User: The target is the lipoyl-binding domain of the dihydrolipoyllysine-residue succinyltransferase component of the bovine mitochondrial 2-oxoglutarate dehydrogenase complex.

Target sequence: VITVKTPAFAESVTEGDVRWEKAVGDTVAEDEVVCEIETDKTSVQVPSPANGVIEALLVPDGGKVEGGTPLFTLR

Starting nanobody, numbered sequentially: DVQLVESGGGLVQAGGSLRLSCAASGFTFSDYAMYWGRQAPGKGREWVSGISGNGDDTAYASSVKGRFTISRDNAKNTLYLQMNNLKPEDTALYYCAKLPSLSSPGGLYWGQGTQVTVSS

Co-folded model of the target and the binder:
């Protein structure tokens, strides 16, 4: 099981809103975008680090997160 | 039947602490990630914190990080939220939620909620 965390944001950006592209049970490939994090400056794409199946979304759509926050688990 | 029963809410002064509990039944608790959410008067429901089924991964909304701690006791089928340094803006009805899992990919199931009121 792999836990994927929010990437570090650019200077002066403290938080962003999560927008999910995948759901629990979806199969994803390595480098496939799983979610985007919308900040006041830009949108940050979060790719899957490996092939797998989305096990859990630890943050819902629209959740406001800081860098380093666990986002989802991959099996 | 899935049941989630929240307790531990109350009236507390700003700067104070409360510990919320969410008693779960009707499902295999350890198989499911869980959330706490809240709804302030006149506002929509806001996600507060999430925790993985085994408890190893915890996530916090930016507004509560550093003040709130989510935890679970899978032997007791209970989810917790320790709330420290409470502020008036934390006043809300607090709900726990059962998330979808690989074995049950449906939508979220929310409890009835417990009221937290923080006075200035």
């Amino acid at each position: 099981v792999i836990t994927v965390k929010t990437p570090a944001f650019a200077e002066s950006v403290t938080e962003g809103d999560v927008r999910w592209e995948k759901a629990v049970g979806d199969t994803v490939a390595e480098d496939e975008v799983v979610c985007e994090i919308e900040t006041d400056k830009t949108s940050v794409q979060v790719p899957s680090p490996a092939n797998g199946v989305i096990e859990a979304l630890l943050v819902p759509d629209g959740g406001k997160v800081e860098g380093g926050t666990p986002l989802f688990t991959l099996r | 039947d899935v049941q989630l029963v929240e307790s531990g809410g109350g009236l507390v002064q700003a700067g104070g602490s409360l510990r919320l509990s969410c008693a779960a039944s009707g499902f295999t608790f350890s198989d499911y990630a869980m959330y706490w959410g809240r709804q302030a008067p006149g506002k929509g429901r806001e996600w507060v914190s999430g925790i993985s089924g085994n408890g190893d991964d915890t996530a916090y909304a930016s507004s509560v990080k550093g003040r709130f701690t989510i935890s679970r006791d899978n032997a007791k089928n209970t989810l917790y939220l320790q709330m420290n340094n409470l502020k008036p803006e934390d006043t809300a009805l607090y709900y726990c939620a059962k998330l979808p899992s690989l074995s049950s990919p449906g939508g979220l199931y929310w409890g009835q909620g417990t009221q937290v009121t923080v006075s200035s």

Reply: All structures and changes in binding described here are predicted, not measured.

User: The first step is L102K in the binder's CDR3, where leucine rests against target E55. Suppose it is present. Would the nanobody become a poorer binder?

Reply: Yes, it is predicted to be a poorer one. The lysine meets target G25 and V53 but also lies near target R75, so charge repulsion is a likely cause. The starting design remains the running best.

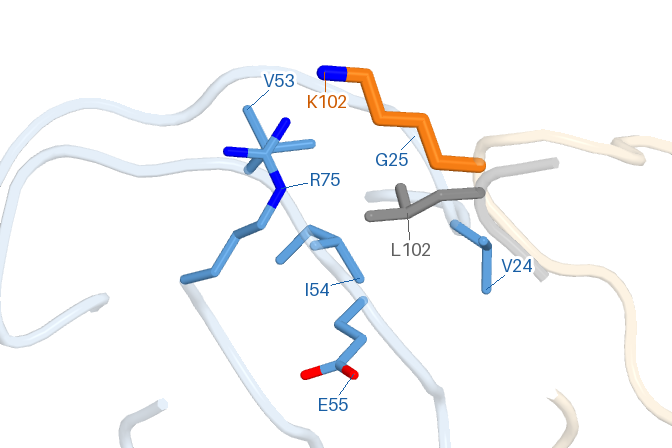
L102K is shown with the old side chain in gray, the new one in orange, and target residues including E55 and R75 in blue. Throughout, dashed lines are the polar contacts of just the one model drawn; some don't hold up in repeat predictions, and the text doesn't count them.

User: Binder Y35, in CDR1, hydrogen-bonds to the target's L57 backbone and lies against L58, V59 and P60. Binder D57, in CDR2, hydrogen-bonds to target T3 and touches P70. Would Y35L/D57S bind more weakly than the running best, or more strongly?

Reply: Far more weakly, the prediction says. S57 keeps the bond to T3, but L35 retains only the P60 contact. Losing the tyrosine's reach and hydrogen bond may explain this, though the two replacements are not separated.

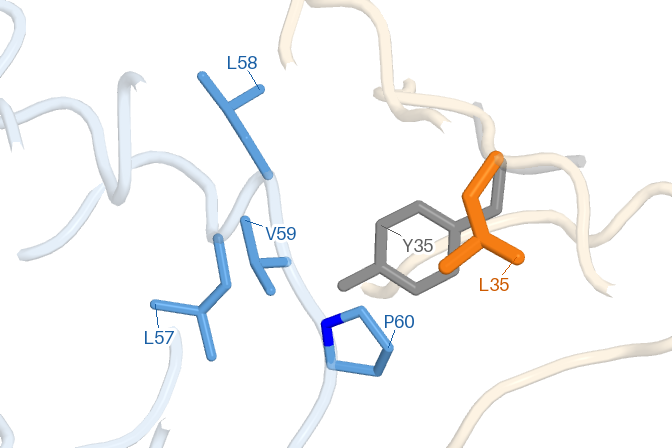
Y35L is shown beside target L57, L58, V59 and P60.

User: In CDR3, P100 only grazes target V24, and L102 contacts target E55. How is binding affected by P100V/L102F?

Reply: Positively, as modelled, and this becomes the running best. The binder shifts: F102 settles on V24, while V100 has no lasting contact. Binder D57 picks up target L58 and T73, and binder A59 reaches target P70, as some other contacts go. The new seating may be the benefit, but neither replacement can be credited alone.

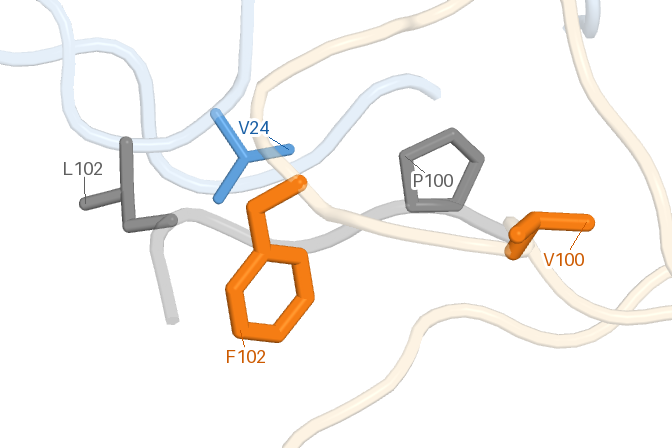
P100V/L102F is shown near target V24, with the old binder overlaid on the new pose.

User: Binder S103 just brushes target A23. Would the S103G variant outcompete the running best?

Reply: Plausibly not; they are predicted to be evenly matched. Glycine only skims target A23 and V24, suggesting that the serine has little to lose. S103 stays.

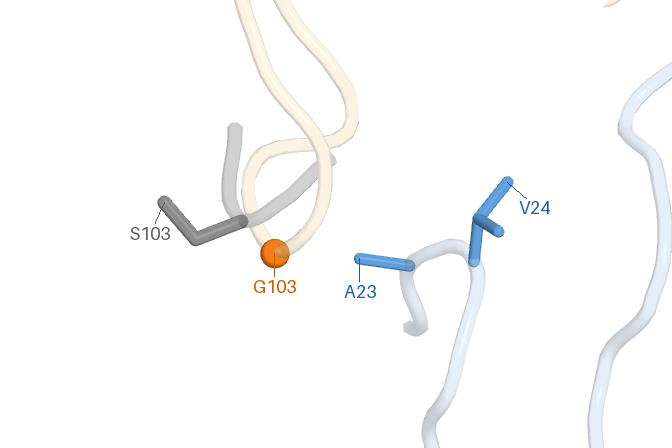
S103G is shown beside target A23 and V24.

User: With binder F102 on target V24 and binder S103 near target A23, does F102P/S103R sacrifice binding strength?

Reply: No, predicted strength is preserved. P102 touches V24, both new residues hydrogen-bond to its backbone, and R103 forms a salt bridge with target D26. The contacts do not explain why this brings no gain, and the pair is not kept.

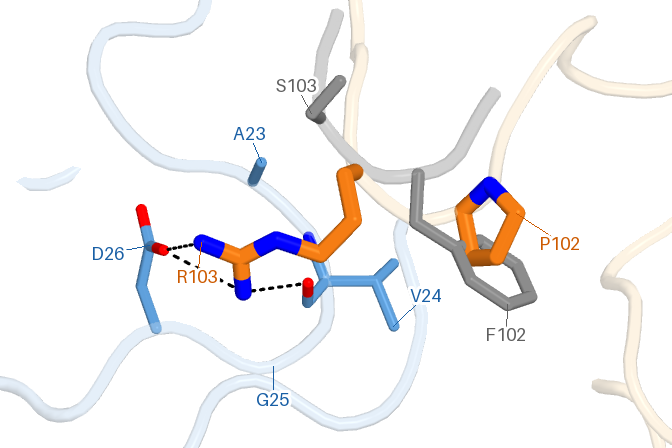
F102P/S103R is shown with target A23, V24, G25 and D26.

User: In CDR1, A33 scarcely reaches target L57, while Y35 bonds to that residue's backbone and lies along L57 to P60. Suppose A33L/Y35W is present. Would the binder be poorer?

Reply: Yes, it is expected to be much poorer. L33 touches target L58, and W35 bonds to the L58 backbone instead, resting only on P60. The combined bulk may fit this stretch badly.

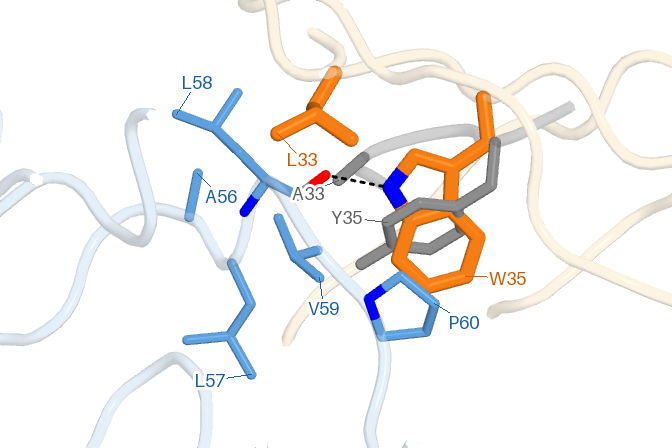
A33L/Y35W is shown against target A56 through P60.

User: P105, in CDR3, leans on target W20. Would P105M bind more weakly than the running best, or more strongly?

Reply: More strongly, by prediction, so it is carried forward. Methionine lies along target E21, K22 and A23, and binder G106 gains a hydrogen bond between its backbone and that of target D61. A longer side chain and a freer loop could both contribute.

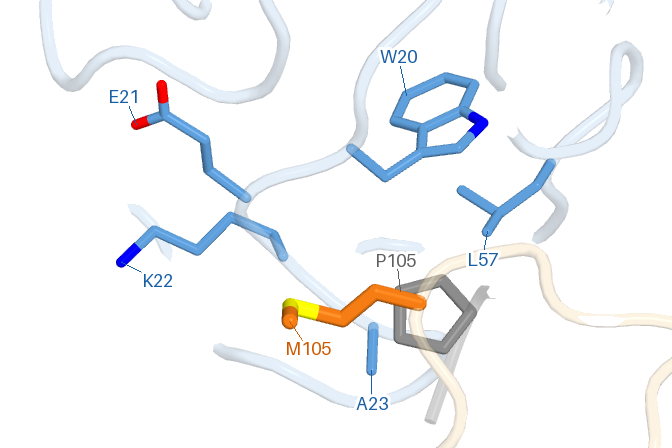
P105M is shown with target W20, E21, K22 and A23.

User: Given that backbone bond to target D61, how is binding affected by G106Y?

Reply: Negatively, in the model. Tyrosine touches D61 and bonds to the target's W20 backbone, but the backbone bond to D61 disappears, as does one between binder F102 and target V24. Fitting the ring may pull the loop out of place. G106 stays.

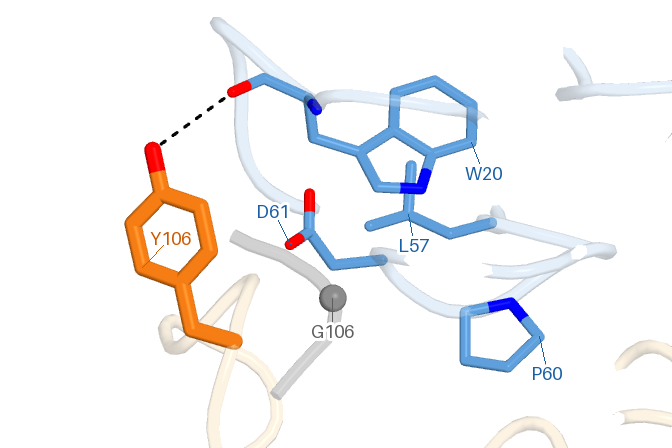
G106Y is shown among target W20, L57, P60 and D61.

User: Binder M105 spans target E21 to A23, and binder G106 bonds to target D61. Would M105E/G106P outcompete the running best?

Reply: No, it is predicted to lose. Neither new residue holds a stable contact. Proline has no backbone NH to donate, and glutamate may be repelled by E21 and D61, so either could be responsible.

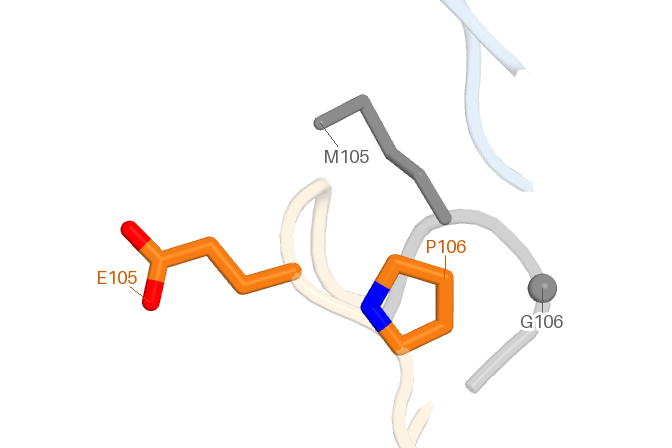
M105E/G106P is shown with the old binder overlaid on the new pose and no target residue close enough to draw.

User: Binder Y35 still bonds to the target's L57 backbone and covers L57 to P60. Does Y35W alone sacrifice binding strength?

Reply: Yes, a great deal of predicted strength. Tryptophan bonds to the L57 and L58 backbones and touches L58 to P60, yet the binder shifts, and its framework W47 loses target K64 and T69. The larger ring seems to fit only at its neighbours' expense.

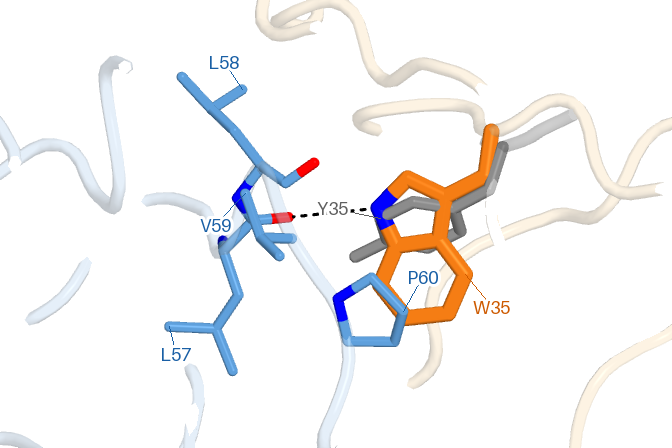
Y35W is shown beside target L57 through P60.

User: Suppose M105P/G106R is present, replacing the methionine along target E21 to A23 and the glycine bonded to target D61. Would the binder be poorer?

Reply: No, it is predicted to be better, and it becomes the running best. P105 touches target W20, K22 and A23. R106 forms salt bridges with E21 and D61, bonds to the W20 backbone, and lies against target R19 despite their like charges. Since P105 simply restores the earlier residue, the gain points to arginine, probably through pairing with the two acids.

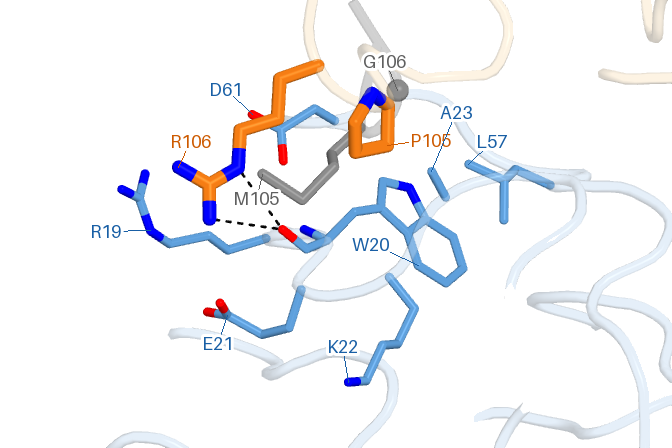
M105P/G106R is shown with target R19 through A23 and D61.

User: Binder P105 now rests on target W20, K22 and A23. Would P105L bind more weakly or more strongly?

Reply: Probably neither; the predictions are roughly equal. Leucine covers the same three residues, which may be enough, although binder R106 loses its salt bridge to target E21. Proline stays.

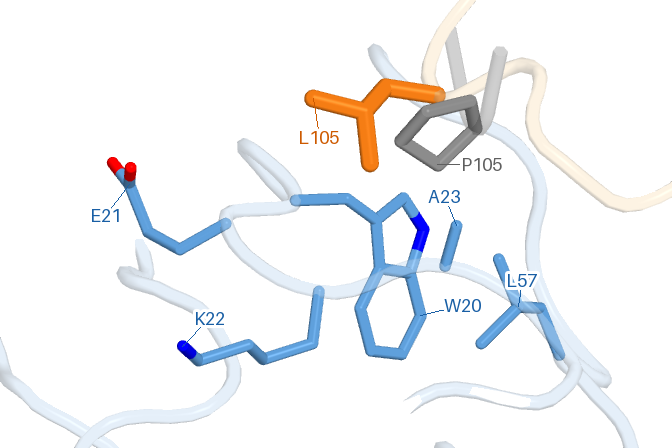
P105L is shown beside target W20 through A23.

User: Binder F102 sits against target V24. How is binding affected by F102L?

Reply: It isn't, really, as computed. Leucine makes only glancing contact with target A23 and V24, suggesting that the ring is dispensable in this design. The running best keeps F102.

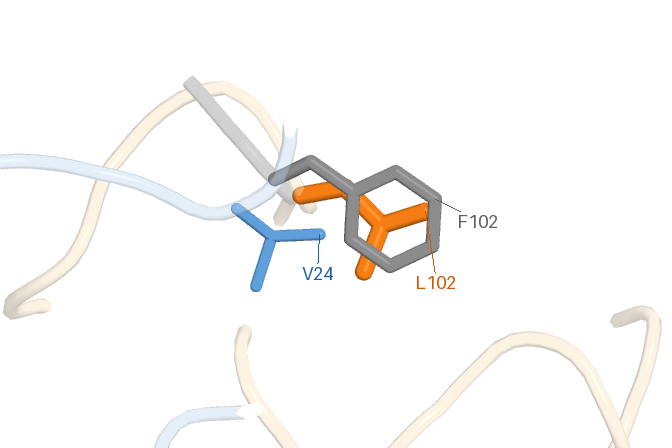
F102L is shown next to target V24.

User: A59, in CDR2, touches target P70. Would the A59M variant outcompete the running best?

Reply: No, it is expected to lose by a wide margin. Methionine reaches target V59 and T69, while binder W47 loses target V59, G63 and K64. The longer side chain probably crowds the tryptophan off its patch.

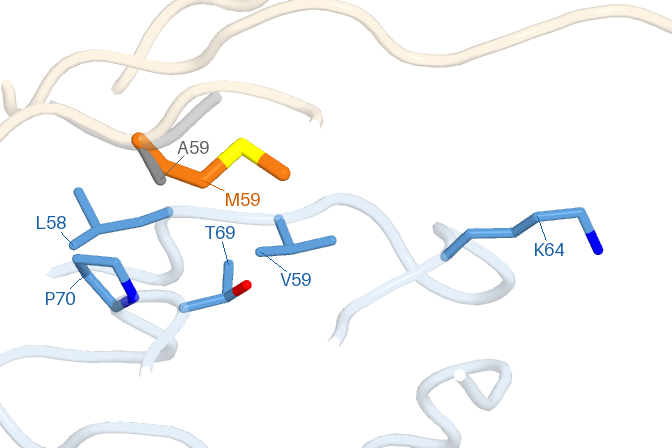
A59M is shown among target L58, V59, K64, T69 and P70.

User: Binder Y35 holds target L57 to P60, and binder P105 meets target W20, K22 and A23. Does Y35L/P105W sacrifice binding strength?

Reply: Yes, modelled strength falls sharply. L35 touches L58 and P60 without a hydrogen bond, and W105 contacts target W20 and D61. Neither replacement is isolated, but every variant lacking Y35 fares far worse, making its loss the likelier cause.

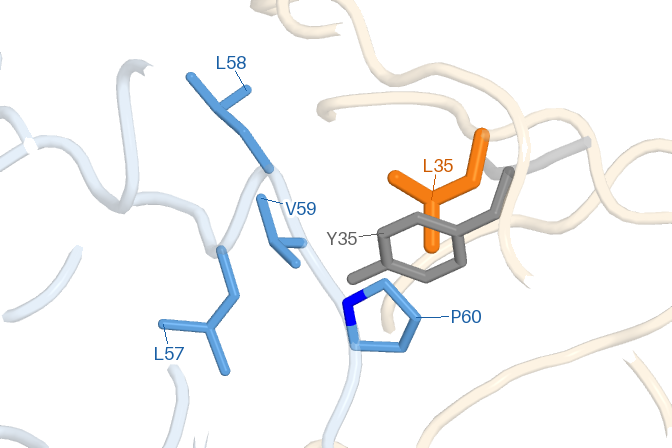
Y35L is shown against target L57 through P60.

User: Binder R106 bridges target E21 and D61, bonds to W20 and touches R19. Suppose R106F is present. Would the binder be poorer?

Reply: Yes, poorer by prediction. Phenylalanine keeps only a contact with D61, and binder W47 loses several partners. An uncharged ring cannot supply the salt bridges or the hydrogen bond, which likely accounts for the drop.

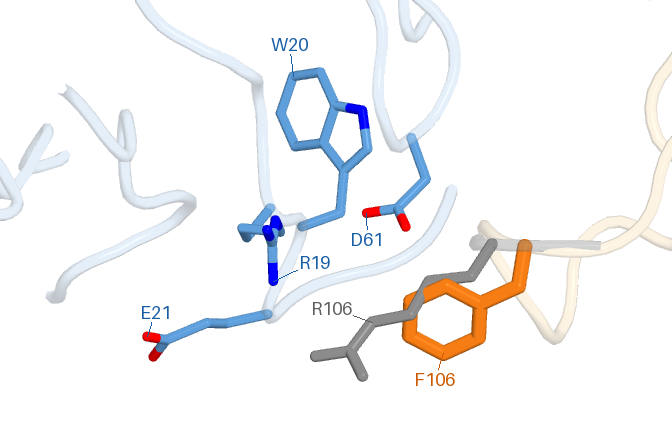
R106F is shown with target R19, W20, E21 and D61.

User: Which design is best overall?

Reply: The one carrying P100V/L102F/G106R, which is predicted to bind far better than the start, with a confidently modelled interface.

Its sequence: DVQLVESGGGLVQAGGSLRLSCAASGFTFSDYAMYWGRQAPGKGREWVSGISGNGDDTAYASSVKGRFTISRDNAKNTLYLQMNNLKPEDTALYYCAKLVSFSSPRGLYWGQGTQVTVSS

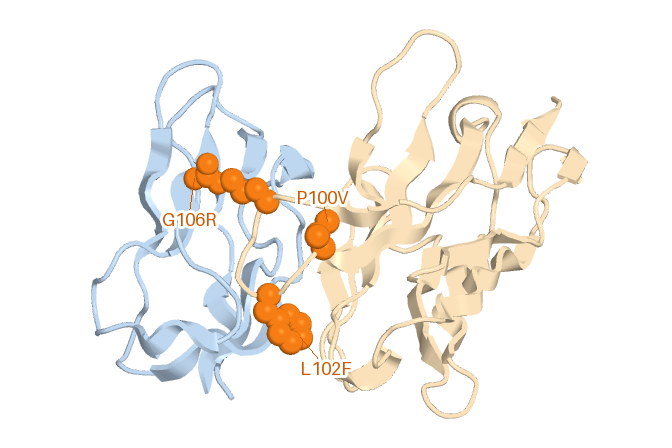
The whole complex is shown with the target in pale blue, the binder in pale orange and the P100V/L102F/G106R side chains as orange spheres.

User: What does this target want from a binder?

Reply: The predictions favor tyrosine at binder position 35, lying along target L57 to P60 and bonding to the backbone. Binder W47 shares that surface, apparently helped by a small alanine at 59, while binder D57 bonds to target T3. In CDR3, they favor arginine at 106, reaching target E21 and D61.

Other binder positions look more tolerant: phenylalanine or leucine at 102, serine or glycine at 103, and a nonpolar proline, leucine or methionine at 105, depending on its neighbour. The predictions argue against leucine or tryptophan at 35, bulk at 59, lysine at 102 near target R75, aromatic rings at 106, and glutamate at 105 paired with proline at 106.